Side-chain swaps in a minibinder against a Lar family protein

The target was the Lar family restriction alleviation protein from Gammaproteobacteria.

Target sequence: MTNPICPYCESTSELVKGSVIYPKRPDLADLDMYQCAPCSAYVGCHEGTLKPLGRLANAELRQWKMNVHKVFDPLWRSGAMKRGDAYKALAEEMGIERKDCHVGMFSVDQCKQAYAICKKGALIGALVNNMKSKAVAV

Starting minibinder sequence: QLSLTEILILFLARAYRNKGKLEEIANSLLAGQSPEIQEEFRKYFSAFKFQFENFPEAFTKEGIDELAKKVLTPEEFEEYLREKDQ

A model of the two together, with the target as the first chain:
């Protein structure tokens, strides 16, 4: 199996330890990651394997994924909604199927779309409806 | 005792006018409510506090009133109308 190709410069990525990418994070030091250093792009591996989680992500894509997680994850990390229900609501607003709605696999354009949906408060109704459903049970 | 939905809607309506007082508003609305309702509301409080602080333009008086009418029973909505400006 060859190392994944960097989508930004088309060079073969290098397998490195997390300490190379995150030198100040000893908790990440032993992770296996594929890196293209000139493009500042990387991707981790599935737990216990050297299979890449996806394509290498450059700084822009990583920043946008973090932006989306920051504004979206509180809907379900708070315990207010189940994670699956939060993603179902997001998929509906994005006009995609639930199975395709995974922030970790989003493009920059999909991240911008998801971020705008959260910023508009488009998911507030889903949060309130979920609360109303729980209030009936209580 | 107020329903969880009533507490949230009143929270949103009061918080819209007093964004610096989210914790105070929540504590006032939760006073006297069962521990189960207080615990459950706190999950939604965290989500809505984040939304208020980061996306305040998504919360308009008209939008909150319309949401309240949509999700509350008629009896709950009448009570909401009496209390939303406190």
């Amino acid at each position: 199996m060859t190392n994944p190709i960097c989508p930004y410069c088309e060079s073969t990525s290098e397998l490195v330890k997390g300490s190379v990418i995150y030198p100040k994070r000893p908790d990440l030091a032993d992770l296996d990651m594929y890196q293209c250093a000139p493009c500042s792009a990387y991707v981790g591996c599935h737990e216990g394997t050297l299979k890449p989680l996806g394509r290498l992500a450059n700084a822009e894509l990583r920043q946008w994924k973090m932006n989306v997680h920051k504004v979206f994850d509180p809907l379900w990390r708070s315990g207010a909604m189940k994670r699956g229900d939060a993603y179902k609501a997001l998929a509906e607003e994005m006009g995609i199927e639930r199975k395709d709605c995974h922030v970790g696999m989003f493009s920059v354009d999909q991240c911008k779309q998801a971020y705008a949906i959260c910023k508009k408060g488009a998911l507030i109704g889903a949060l309130v409806n979920n609360m109303k459903s729980k209030a009936v049970a209580v | 005792q107020l329903s969880l939905t009533e507490i949230l809607i009143l929270f949103l309506a009061r918080a819209y006018r007093n964004k610096g007082k989210l914790e105070e508003i929540a504590n006032s609305l939760l006073a006297g409510q069962s521990p189960e309702i207080q615990e459950e509301f706190r999950k939604y409080f965290s989500a809505f506090k984040f939304q208020f602080e980061n996306f305040p333009e998504a919360f308009t008086k008209e939008g909150i009133d319309e949401l309240a009418k949509k999700v509350l029973t008629p009896e709950e909505f009448e009570e909401y109308l009496r209390e939303k400006d406190q």

All structures and binding outcomes described here were computed rather than measured.

The first design carried the swap F55Y in a binder loop and came out behind the starting sequence, the initial baseline, in the prediction. F55 had rested against target V71 and K119, whereas the tyrosine variant could not be placed reliably on the target. The added hydroxyl may have been poorly suited to this largely nonpolar contact. The baseline stood.

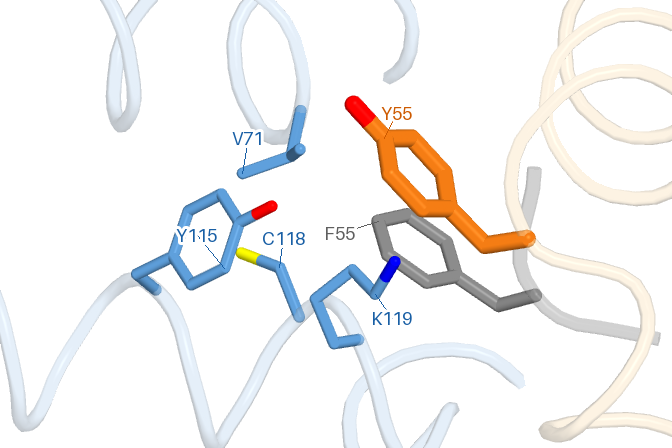
Binder swap F55Y near target V71, Y115, C118 and K119, with the old side chain gray, the new one orange and target residues blue. Dashes in these pictures mark polar contacts in a single prediction; the description keeps to bonds found in a majority of the models.

Pairing I9L in binder helix 1 with V71Y in helix 4 was predicted to boost binding. L9 grazed target V128, where I9 had made no lasting contact. Y71 kept the valine's packing against target V128 and K132 and its backbone hydrogen bond to K132, and the larger ring also reached N129. Broader coverage of this target helix may have helped, though neither swap was tested alone. Both entered the baseline.

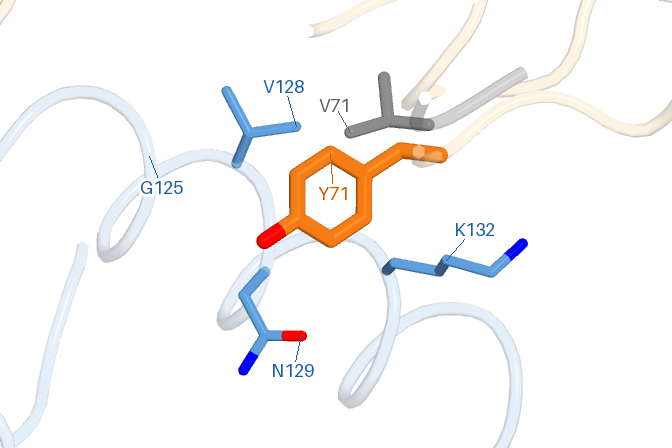
Binder swap V71Y beside target G125, V128, N129 and K132.

The predicted effect of F59R, in a binder loop, was strongly negative. F59 had lain against target I124, and with arginine no dependable binding arrangement emerged. A charged group was probably a poor partner for that aliphatic side chain, and F59 stayed.

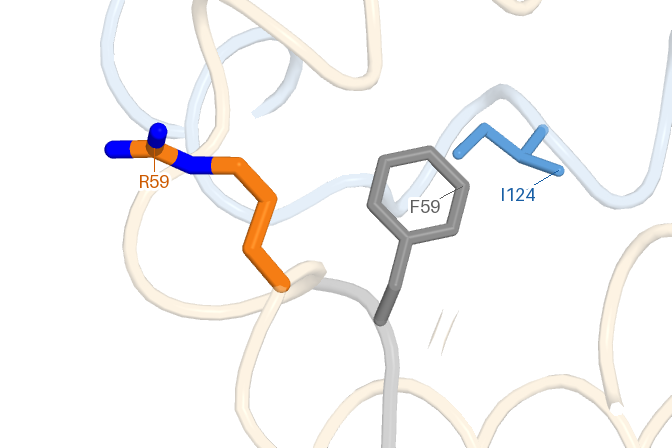
Binder swap F59R beside target I124.

Y44I and F48Y, both in binder helix 3, were together computed to be unfavorable. Y44 had packed against target A80, L127 and M131 and formed hydrogen bonds to N130 and the backbones of A80 and M131. The shorter, nonpolar isoleucine retained only the M131 packing. Y48 kept the phenylalanine's contacts with target I124 and L127 and added L75. The losses at position 44 offered a plausible but unisolated cause, and both swaps were dropped.

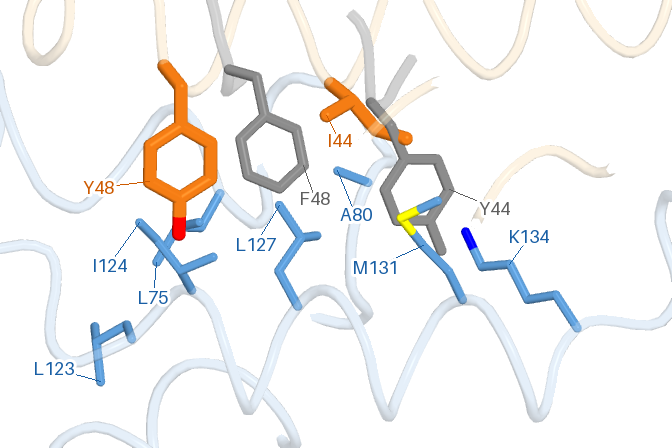
Binder swaps Y44I and F48Y among target L75, A80, I124, L127 and M131.

A design combining F48W in binder helix 3 with the loop swap A58Y came out far behind in the prediction. F48 had sat against target I124 and L127, and A58 against K120, but the variant's position on the target was uncertain. Either larger ring could have crowded the interface. Neither was kept.

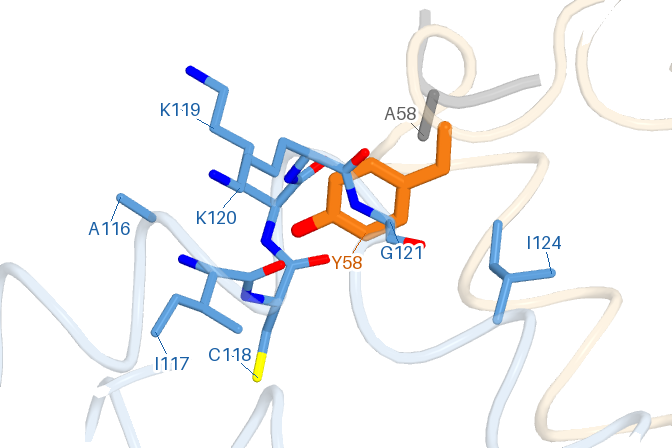
Binder swap A58Y, laid onto the baseline's pose, near target K119, K120, G121 and I124.

K43S with F50M, in binder helix 3, was predicted to diminish binding. K43 had packed against target G79, while serine only brushed S78, G79 and A80. F50 had spanned target K70, V71 and P74, of which methionine kept just P74. Binder Y44 also lost its hydrogen bond to the target A80 backbone. Thinner packing at either site may have been responsible, and the baseline was unchanged.

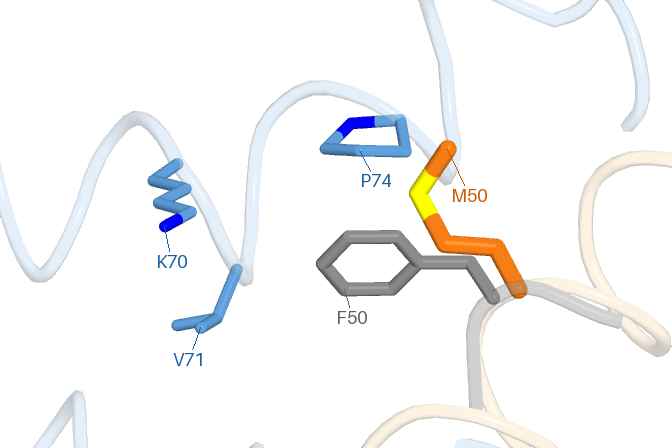
Binder swap F50M near target K70, V71 and P74.

L8G, in binder helix 1, was computed to be strongly favorable. Leucine had contacted target V128 and M131, and glycine scarcely reached M131. However, binder F41 and F48 now packed against M131, and binder T5 gained a hydrogen bond to the target K132 backbone. In exchange, binder Y44 lost its bond to the M131 backbone and Y71 its packing on K132. Removing the side chain apparently let the target helix settle against other parts of the binder. This design became the baseline.

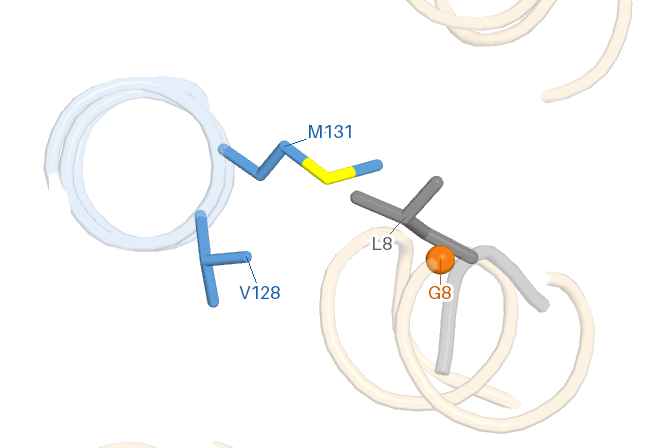
Binder swap L8G beside target V128 and M131.

For F48Y in binder helix 3 with F55I in the following loop, the predicted effect was strongly negative. Y48 held target L127 and M131 but lost I124. F55 had covered target V71, Y115 and K119, whereas isoleucine reached only K119, and binder Q51 lost its hydrogen bond to the target C118 backbone. A flat, nonpolar ring seemed to suit these sites, although their contributions could not be separated. Both phenylalanines stayed.

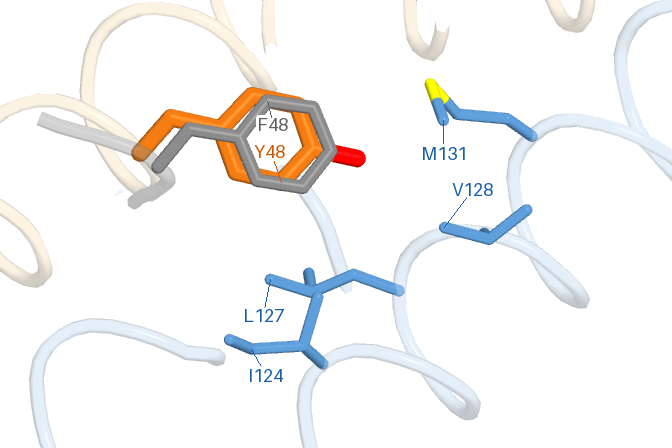
Binder swap F48Y among target I124, L127, V128 and M131.

G8A, in binder helix 1, came out behind in the prediction. Alanine packed more fully against target M131 than glycine had, but binder F48 lost target I124, and the hydrogen bonds from binder T5 to target K132 and from Q51 to C118 disappeared. Taken with the leucine result, this suggested that even a methyl group disturbed the surrounding fit. G8 was retained.

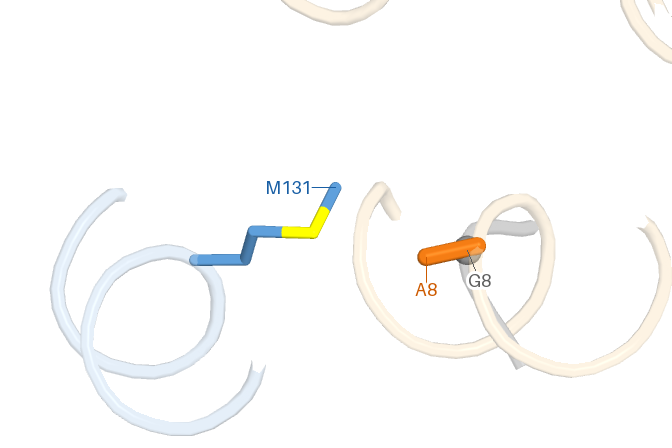
Binder swap G8A beside target M131.

The neighboring swaps S46V and A47V, in binder helix 3, were predicted to boost binding. V46 packed against target S78, which serine had only skimmed, and V47 added target L75 to the alanine's contact with L127. Modestly larger nonpolar groups probably filled spare room, outweighing lost contacts between binder F50 and target P74 and between binder Q51 and target I124. The pair joined the baseline.

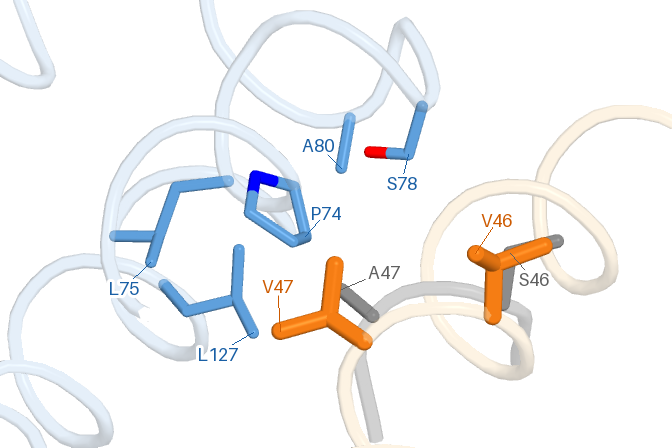
Binder swaps S46V and A47V near target P74, L75, S78, A80 and L127.

Y44K in binder helix 3 with L67M in helix 4 was computed to be about neutral. Lysine preserved the tyrosine's packing on target A80, L127 and M131 and its hydrogen bond to the A80 backbone, though not the bond to N130. M67 packed against target I124, which leucine had only grazed, while the salt bridge from binder E40 to target K134 was lost. Gains and losses may have balanced, and neither swap was adopted.

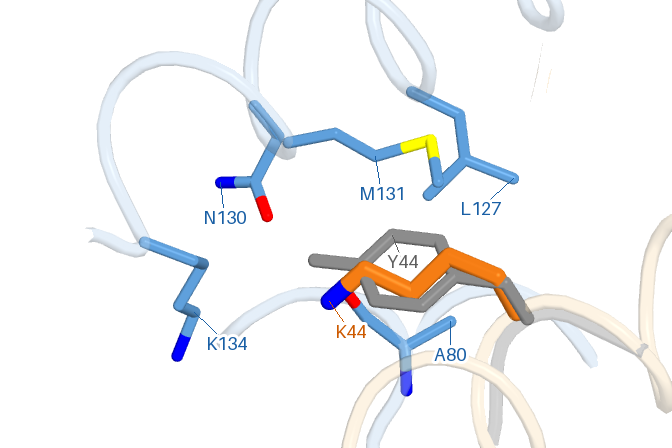
Binder swap Y44K among target A80, L127, N130, M131 and K134.

K43R, in binder helix 3, left predicted binding essentially unchanged. Both long side chains lay against target G79 and A80. Arginine avoided the lysine's close approach to the like-charged target K134, to no evident benefit, so K43 remained.

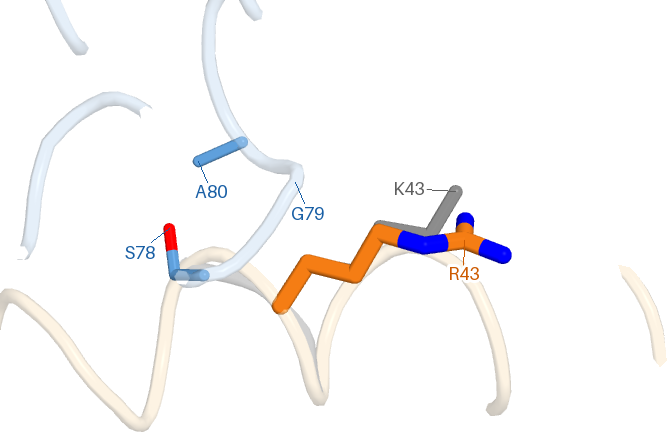
Binder swap K43R near target S78, G79 and A80.

A design with E78Q and E79R in binder helix 5 came out level with the baseline in the prediction. Neither position engaged the target steadily before or after, which probably explained the indifference to charge. The swaps were not carried forward.

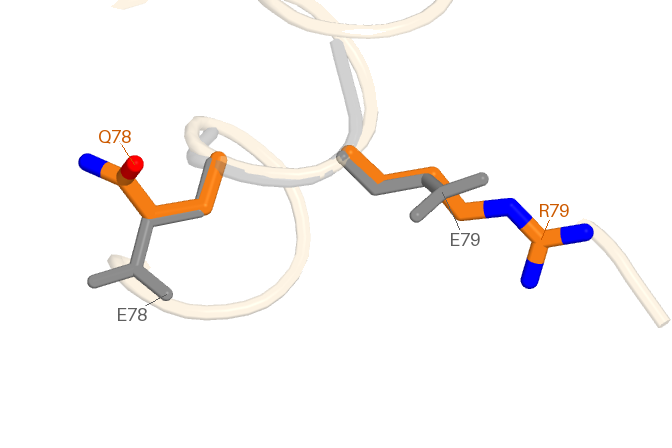
Binder swaps E78Q and E79R, with no target residue close enough to be drawn.

The predicted effect of E57L in a binder loop with L67V in helix 4 was negative. L57 gave up the glutamate's faint contact with target K119. V67 packed against target V128 in place of the leucine's light touch on I124 and G125. Binder Y71 regained its backbone hydrogen bond to target K132, while binder F48 lost M131. These mixed changes did not clearly explain the decline, and the baseline held.

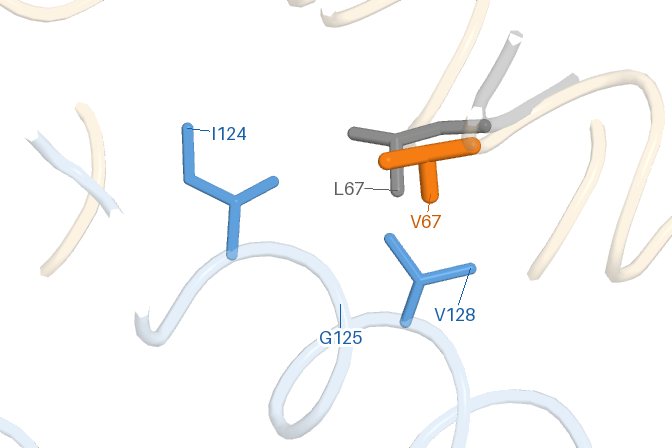
Binder swap L67V near target I124, G125 and V128.

L4E in binder helix 1 with Y44F in helix 3 was predicted to diminish binding sharply. L4 had packed against target M131, which glutamate hardly reached. F44 preserved the ring's packing on target A80, L127 and M131 but, lacking a hydroxyl, lost the hydrogen bonds to A80 and N130. The charge beside methionine, the missing bonds or both could have been responsible. Neither swap was kept.

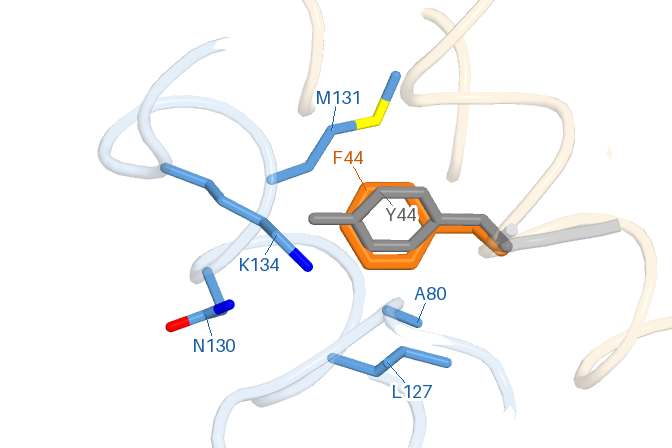
Binder swap Y44F among target A80, L127, N130, M131 and K134.

E6A in binder helix 1 with E39K in helix 3 had no appreciable predicted effect. Old and new side chains alike lacked lasting contact with the target, and the baseline stayed as it was.

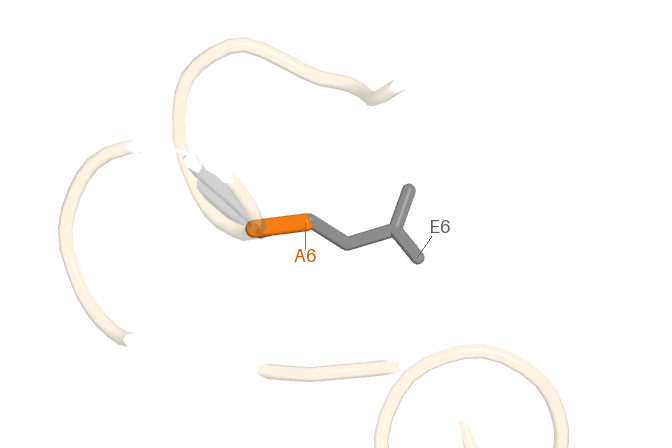
Binder swap E6A, with no target residue close enough to be drawn.

The best design overall carried L8G, I9L, S46V, A47V and V71Y. It came out far ahead of the start in the prediction, with a confidently modelled interface.

Final sequence: QLSLTEIGLLFLARAYRNKGKLEEIANSLLAGQSPEIQEEFRKYFVVFKFQFENFPEAFTKEGIDELAKKYLTPEEFEEYLREKDQ

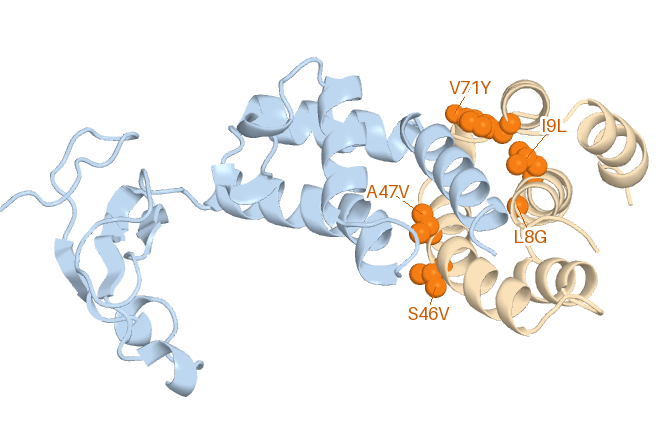
The final complex, with the target pale blue, the binder pale orange and the side chains that differ from the start shown as orange spheres.

The predictions favored a mostly nonpolar binder face. Binder F48 covered target I124, L127 and M131, and F59 also met I124. Binder F50 and F55 shared target V71, with F55 extending to Y115 and K119, while binder L4 and F41 lay against target M131. Every design that replaced F48, F50, F55 or F59 fell behind, although only F55Y and F59R were tested alone. Glycine was preferred at binder position 8, apparently to leave room. Valines at 46 and 47 were favored as a pair, as were L9 and Y71 near target V128.

At binder position 44, the predictions favored a side chain able both to pack and to donate a hydrogen bond to the target A80 backbone, as tyrosine and lysine did. Position 43 accepted lysine or arginine, and charge changes away from the interface mattered little. The computed outcomes argued against added bulk at position 8, a hydroxyl at 55 and a positive charge at 59. Less certainly, because those swaps came in pairs, they also argued against larger rings at 48 or 58 and an acidic residue at 4.